Side-chain replacements in a nanobody modelled against AclJ

The target is AclJ from Actinomycetota, possibly a single domain of it: MNPPDFALKAMNAGHRLLIRLSGGRVGHSAMGMPVVELTTTGRRSGEPRTVLLTAPLHGDGSYVVVASRGGDDRHPAWFHNLRADPQVQVAVQGGPRVPMRARVAEPAERAELWPRIADRYRNYAGYQRSTEREIPLVHLEPA

The starting binder is a 113-residue nanobody (VHH): DVQLQASGGGSVQAGGSLRLSCVASQNVSSFISMGWYRQVPGSQRERVALIYEGETFYAGSVEGRFTISRDNAKNSIYLQMNNLKPEDSAVYYCRAIYYSDYWGQGTQVTVSS

This is the structural model for those sequences.
């Protein structure tokens, strides 16, 4: 059973509101993971689209985000957007927005990375159980 | 490495048509996405049309007048431009996403009123 789109949007709105009300001090990290603001070019509209994501793996200026969409059977819109145009903008933990390049993890790489994420962060393991699609992993790398 | 060669620009009166072509150095079926962009001096390059996963998308200003297509046998991407307006005058660029971004050389389109 997948959450309806309005529930997913409500969760995102609540997270953004928490950041706004705290003056940006709360919500820069969630569940021990940095929060990133990912801006993609909408494939349908051509307009910038921004979402908030947690990055369960990170290092050396790069971040890995999970195209889980809360366990929904459809890939999130931002995944399709960055596949169509991998030039993205990323703000990490409330920092400045900088250009980055998105790269979808190849199957062998995904197989190596997924246990590291799922064993540490039970929410992601739960999302994968909620769907038969293989949830993609996306690298956000310095441009 | 991918090379893209754009052509087909020219001068035309308002209401006329042009067909832009973009020939790729490899199979266009392997590209993740393909598109046409345009730029007037002093402005940023804007997306005009996109192909992604078999779907096509258009800027609102050209929807209904422009058609993007591909021909896998000729390794080509096209932009059919109908009912051209002076506002469509720009340098047009084709783009492909594969392992990286690849851009063709620009081809000038000039529409006189």
């Amino acid at each position: 059973m997948n959450p309806p789109d309005f529930a997913l949007k409500a969760m995102n709105a609540g997270h953004r509101l928490l950041i706004r009300l705290s003056g940006g001090r709360v919500g820069h990290s969630a569940m021990g993971m940095p929060v990133v603001e990912l801006t993609t070019t909408g494939r349908r509209s051509g307009e910038p689209r921004t979402v908030l994501l947690t990055a369960p793996l990170h290092g050396d200026g790069s971040y890995v985000v999970v195209a889980s969409r809360g366990g929904d059977d459809r890939h999130p819109a931002w995944f399709h957007n960055l596949r169509a145009d991998p030039q993205v903008q990323v703000a990490v933990q409330g920092g400045p927005r900088v250009p980055m390049r998105a790269r979808v993890a190849e199957p062998a790489e995904r197989a190596e990375l997924w246990p590291r994420i799922a064993d540490r962060y039970r929410n992601y393991a739960g999302y994968q159980r909620s769907t038969e699609r293989e949830i993609p992993l996306v690298h956000l790398e310095p441009a | 490495d991918v090379q893209l060669q754009a052509s087909g620009g020219g001068s035309v009166q308002a209401g006329g048509s042009l067909r832009l072509s973009c020939v790729a150095s490899q199979n266009v079926s392997s590209f993740i996405s393909m598109g046409w962009y345009r730029q007037v001096p002093g402005s940023q390059r804007e997306r005009v049309a996109l192909i992604y996963e078999g779907e096509t998308f258009y800027a609102g200003s050209v929807e209904g007048r422009f058609t993007i297509s591909r021909d896998n046998a000729k390794n080509s991407i096209y932009l059919q431009m109908n009912n051209l307006k002076p506002e469509d005058s720009a340098v047009y660029y084709c783009r492909a996403i594969y392992y990286s971004d690849y851009w063709g050389q620009g081809t000038q389109v000039t529409v006189s009123s």

The site on the target combines a helical patch (H80, R83, A84), loop residues (R43 to S45, D85, P86) and nearby strands, including Q87 and R101 to V104. It is rich in arginine. Numbering runs sequentially along each chain, without an antibody scheme. All structures and binding outcomes here come from computation, and none is measured. Each candidate is built on and compared with the working design, meaning the best one so far.

1. Y99L/S100R changes neighbouring CDR3 residues that only graze target R101. Introduced into the binder, the pair gives an improved predicted affinity, and this becomes the working design. L99 and R100 still only graze that arginine, so their contacts do not explain the gain.

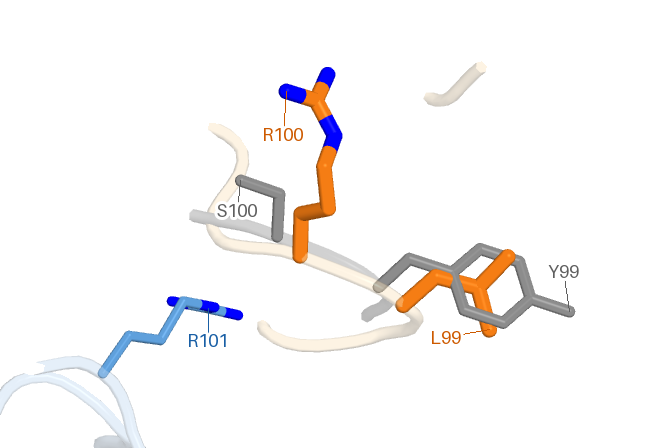
Y99L/S100R near target R101, with old side chains in gray, new ones in orange and target residues in blue. In every panel, a dashed line is a polar contact in that particular model; the discussion ignores those that don't recur across predictions.

2. S33Y/I97E/R100G/D101L spans CDR1 and CDR3. Binder S33 sits against target A84 and hydrogen bonds to its backbone, I97 rests on target P86, and R100 is marginal. Binder D101 packs and hydrogen bonds with target Q87, close to the like charge of target D85. Predicted affinity is greatly diminished versus the working design, and no reliable pose emerges. Tyrosine may be too large for position 33, and E97 may bring unwelcome charge near target D85.

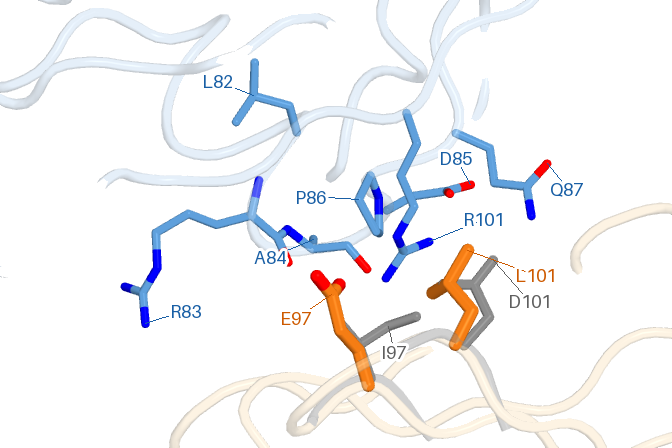
D101L and I97E beside target L82 to Q87 and R101.

3. I32Q/L99R replaces a CDR1 isoleucine lying against target R83 and a leucine that brushes target R101. The binder bearing both is predicted to stick about as well as the working design, which stays unchanged. Q32 hydrogen bonds to the backbone of target R83, while R99 remains peripheral. The new bond may roughly repay the lost packing.

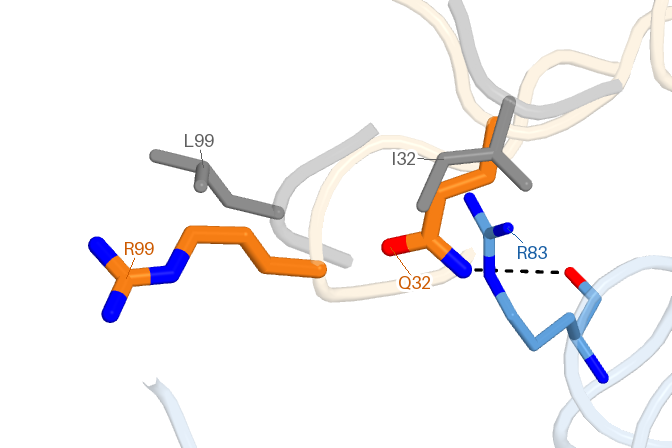
I32Q/L99R with target R83.

4. F57K/R100K swaps the CDR2 ring lying against target R43 and R44, along with the lightly engaged binder R100. For this variant, predicted binding strength shrinks sharply, and the complex cannot be placed with confidence. K57 is the likelier cause, since it removes a flat surface suited to arginine and puts a positive charge beside two others.

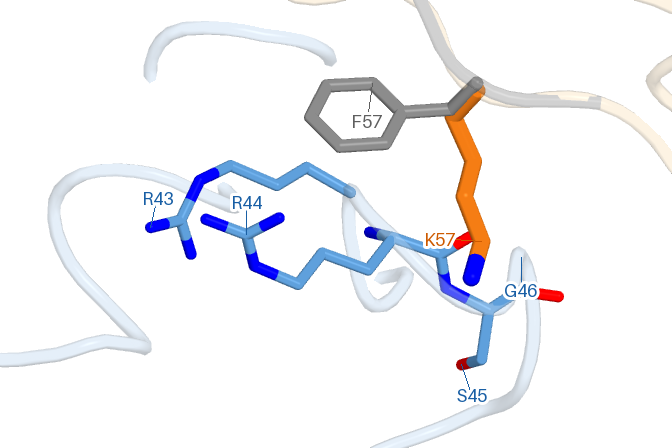
F57K beside target R43, R44, S45 and G46.

5. L50Q/R95Y alters binder L50, which touches target R43, and binder R95, which forms a salt bridge with target D85. Together they give a severely compromised predicted affinity, with no dependable pose. Tyrosine cannot supply the charge pairing and glutamine makes a nonpolar contact polar, so either could be responsible.

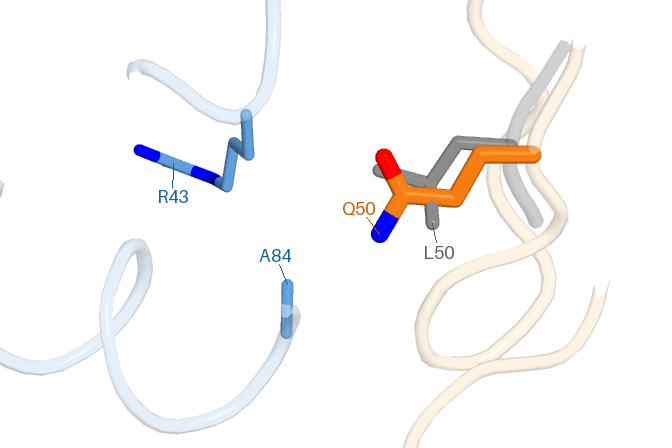
L50Q near target R43 and A84.

6. Y52D/F57Y changes two CDR2 aromatics. Binder Y52 contacts target R43, H80, R83 and A84 and hydrogen bonds to H80, while binder F57 covers target R43 and R44. Modelled affinity falls far below that of the working design, and the binding mode is uncertain. Aspartate might seem a good match for a basic site, but it is probably too short to span what the tyrosine covers. The effect of the added hydroxyl at 57 cannot be separated out.

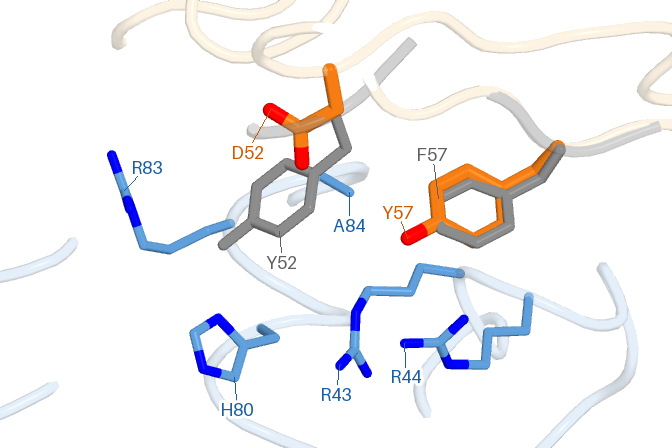
Y52D/F57Y among target R43, R44, H80, R83 and A84.

7. S33L/I97D/R100S/D101E revisits the binder residues facing target A84, P86, R101 and Q87, respectively. This binder is predicted to stick much worse than the working design and finds no convincing pose. Leucine cannot make the hydrogen bond of a serine hydroxyl, and acids at both 97 and 101 may be repelled by target D85.

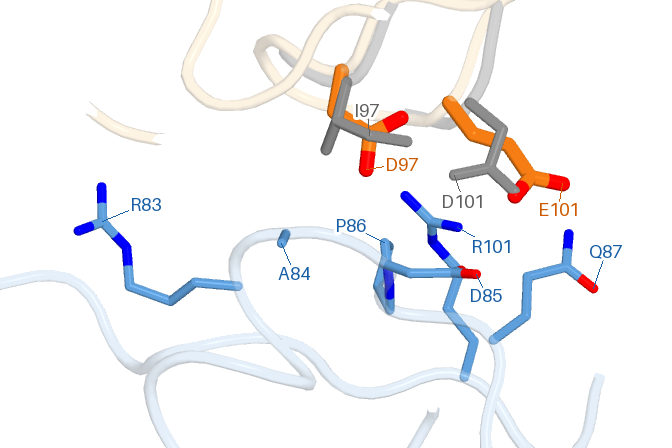
D101E and I97D beside target R83 to Q87 and R101.

8. I32D/F57Y/I97N/R100S touches all three CDRs. The outgoing residues lie against target R83 (binder I32), R43 and R44 (F57) and P86 (I97), with R100 at the fringe. Computed binding strength drops steeply, leaving no trustworthy pose. Giving up two nonpolar side chains while altering the ring at 57 may be too much at once, but no single replacement can be blamed.

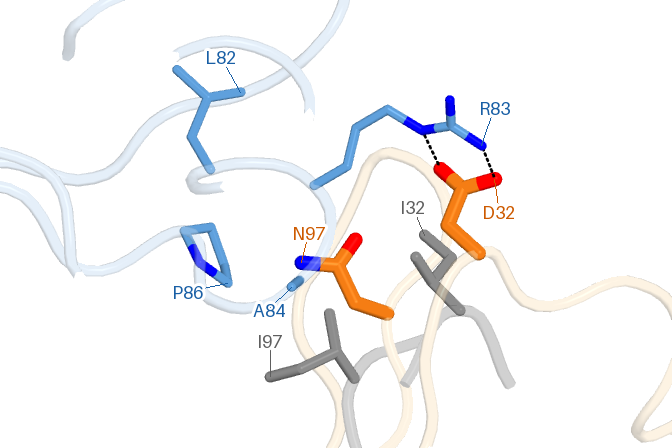
I97N and I32D near target L82, R83, A84 and P86.

9. I97N/Y98D/L99Y/D101L rewrites much of CDR3. Binder I97 rests on target P86, Y98 has no steady partner, L99 skims target R101, and D101 bonds to target Q87 near the acidic D85. Introduced together, these give a greatly improved predicted affinity, and the candidate becomes the working design.

Binder N97 keeps the proline contact and hydrogen bonds to the backbone of target R83 and A84. Binder Y99 lies against target R83, R103 and V104 and hydrogen bonds to R83. Binder L101 packs against target P86 and Q87 without the charge conflict, and D98 has no steady partner. Elsewhere, binder Y52 gains a hydrogen bond to target R83 and binder R95 gains one to the A84 backbone, while binder L50 loosens from target R43.

The loop probably settles as a unit. Y99 is hardly engaged in the starting binder, and N97 and L101 each appear in an earlier losing combination, so their value may depend on their neighbours.

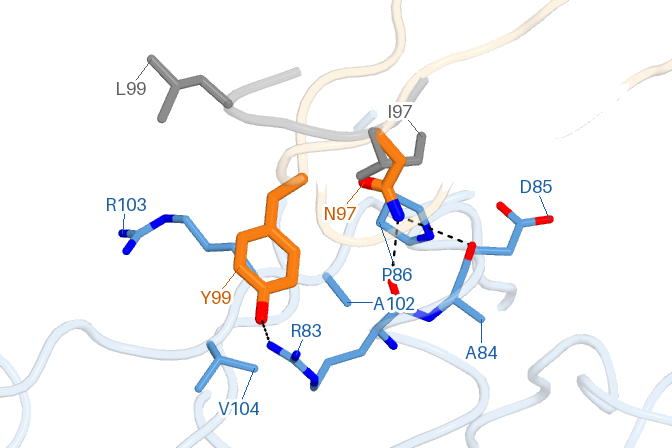
L99Y and I97N beside target R83 to P86 and A102 to V104.

10. I32D/S33N/Y52S/F57M replaces the CDR1 pair on target R83 and A84, plus both CDR2 rings, which between them contact target R43, R44, H80, R83 and A84. Predicted affinity is far lower than for the new working design, with no well-defined complex. Losing both rings likely strips away much of the packing, and serine is unlikely to reach the hydrogen-bond partners of binder Y52.

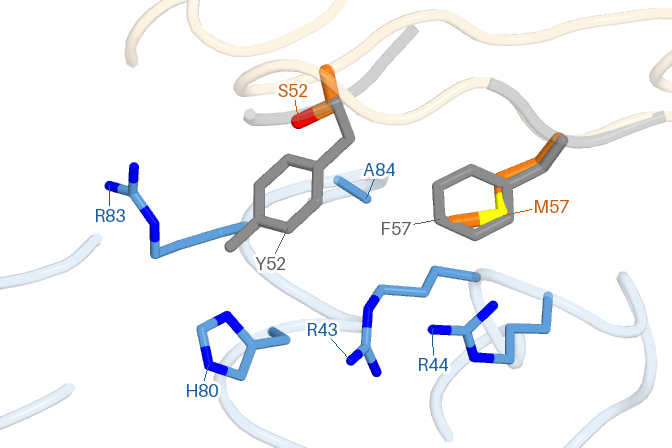
Y52S and F57M with target R43, R44, H80, R83 and A84.

11. I32Y/N97W puts large aromatics where binder I32 meets target R83 and binder N97 meets target P86 and the backbone of R83 and A84. The binder bearing them is expected to stick far worse than the working design, and its placement is unreliable. Tryptophan lacks the compact amide that suits those backbone groups, and either ring could crowd the helix.

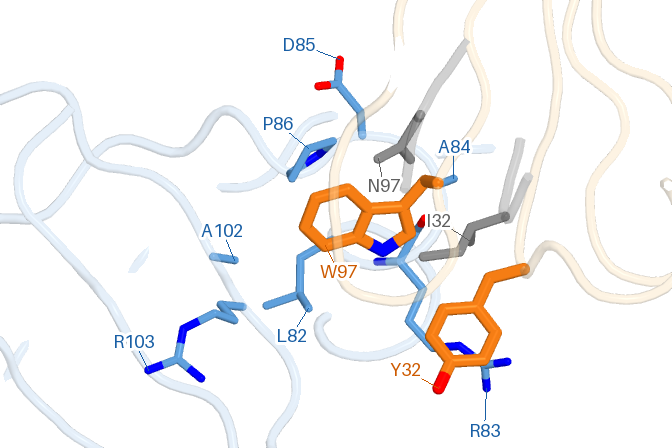
N97W/I32Y near target L82 to P86, A102 and R103.

12. S33G/R100G removes the serine that bonds to the backbone of target A84 and the arginine that grazes target R101. For this variant, predicted binding strength shrinks drastically, and no credible pose remains. The missing hydroxyl is a plausible cause, though two glycines could also make the loops floppier.

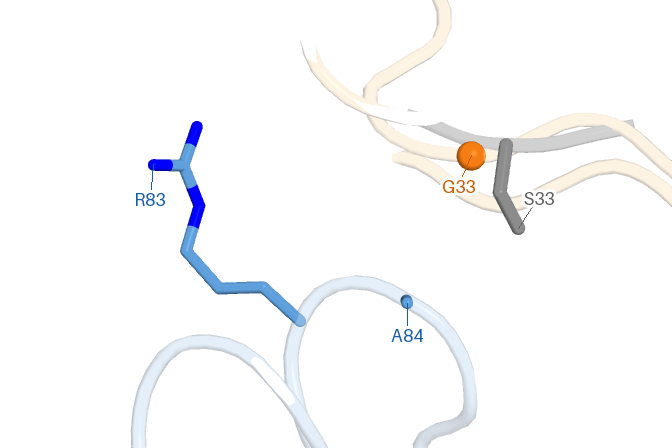
S33G beside target R83 and A84.

13. R95S/R100K changes the marginal binder R100 along with binder R95, which pairs with target D85 and bonds to the A84 backbone. The pair gives a heavily compromised predicted affinity. Neither new residue holds a steady contact. Binder Y37 picks up a hydrogen bond to target D85, but binder Y52 and Y99 lose theirs to target R83, and binder N97 loses its bond to A84. This suggests that R95 steadies the surrounding network as well as supplying a salt bridge.

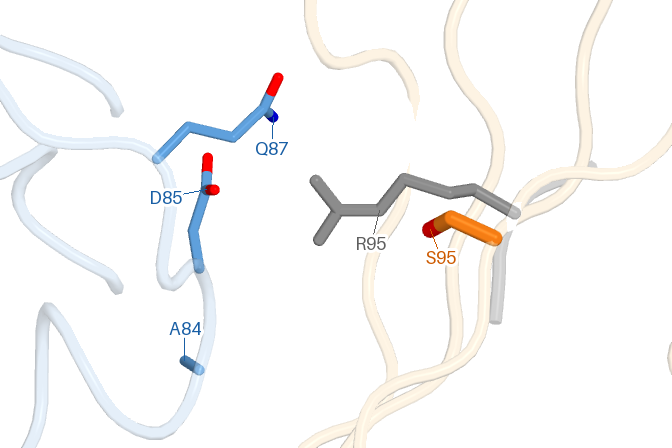
R95S near target A84, D85 and Q87.

14. Y52L/E53L/Y99W/R100Q replaces the peripheral R100 and three binder residues that meet target R83: Y52 and Y99 through packing and hydrogen bonds, and E53 through a salt bridge. Computed affinity is much diminished versus the working design, and the pose is unresolved. The target arginine loses an acid and two hydroxyls, which added hydrophobic surface probably cannot make up for.

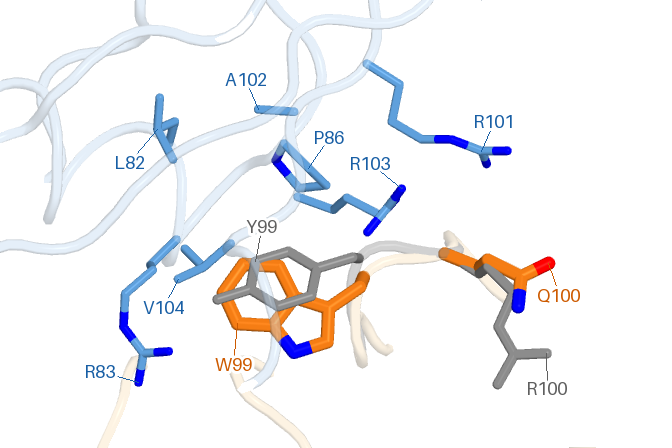
Y99W and R100Q near target R83, P86 and R101 to V104.

15. L50T/Y58Q alters two lightly engaged CDR2 residues, with L50 brushing target R43 and A84, and Y58 brushing target R44. This binder is predicted to stick far less well than the working design, with no secure pose. Such faint contacts do not explain the loss, though these residues may support the shape of CDR2.

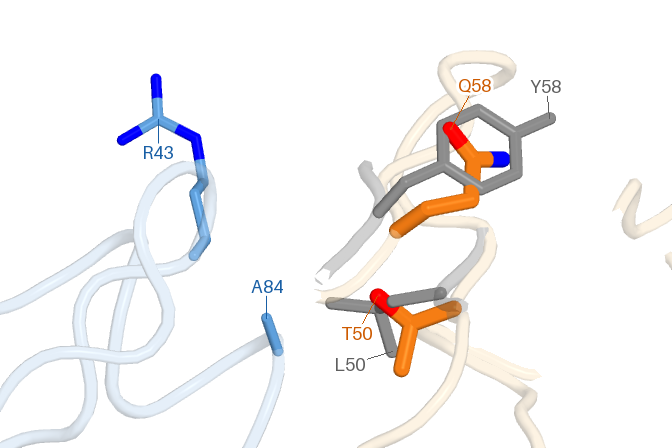
L50T/Y58Q near target R43 and A84.

16. F57Q/R100N exchanges the ring on target R43 and R44 and the arginine at the edge of target R101 for amides. Predicted binding strength shrinks markedly, and the model settles on no firm pose. Every candidate that replaces binder F57 fares badly, even with tyrosine, which suggests a preference for a plain nonpolar ring. All of them carry other replacements, however.

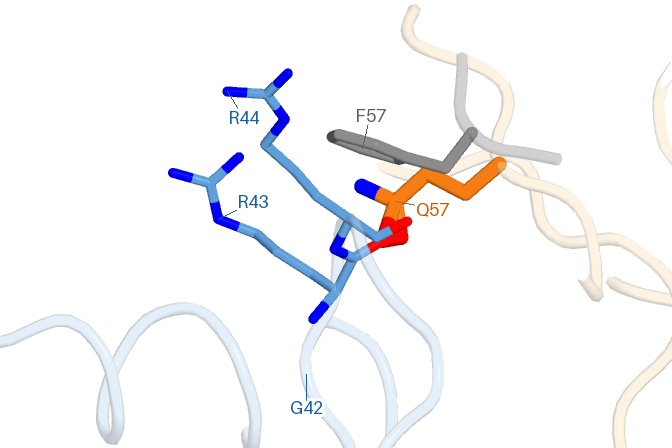
F57Q beside target G42, R43 and R44.

The best design overall is candidate 9, which keeps S100R from candidate 1, adds I97N/Y98D/D101L and restores the original Y99. It has a confidently modelled interface and is predicted to bind far better than the starting binder.

Its sequence is: DVQLQASGGGSVQAGGSLRLSCVASQNVSSFISMGWYRQVPGSQRERVALIYEGETFYAGSVEGRFTISRDNAKNSIYLQMNNLKPEDSAVYYCRANDYRLYWGQGTQVTVSS

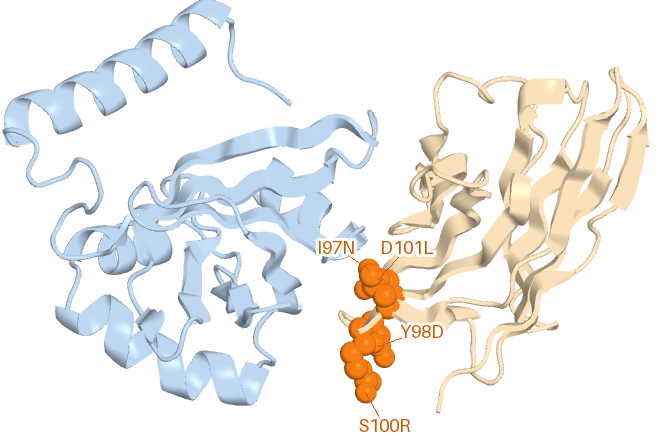
The final complex, with the target in pale blue, the binder in pale orange and side chains that differ from the start as orange spheres.

The predictions favor a binder that surrounds target R83 and A84 while also covering target R43 and R44. On the binder, that means tyrosines at 52 and 99 to pack and hydrogen bond, and phenylalanine at 57 against the loop arginines. Binder E53 and E55 pair with target R83 and R44, and binder R95 pairs with target D85. Small polar side chains, S33 and N97, reach the target backbone, as does framework R47, while L101 covers target P86 and Q87. Position 32 appears to accept isoleucine or glutamine. Binder D98 and R100 make little contact, so their roles remain unclear.

The models disfavor combinations that remove the CDR2 rings or binder R95, add bulk at 33 or 97, delete the hydroxyl at 33, or place an acid at 97 near target D85. Adding acids simply because the site is basic brings no predicted benefit here. Since no replacement is tried alone, these preferences are inferences from combinations.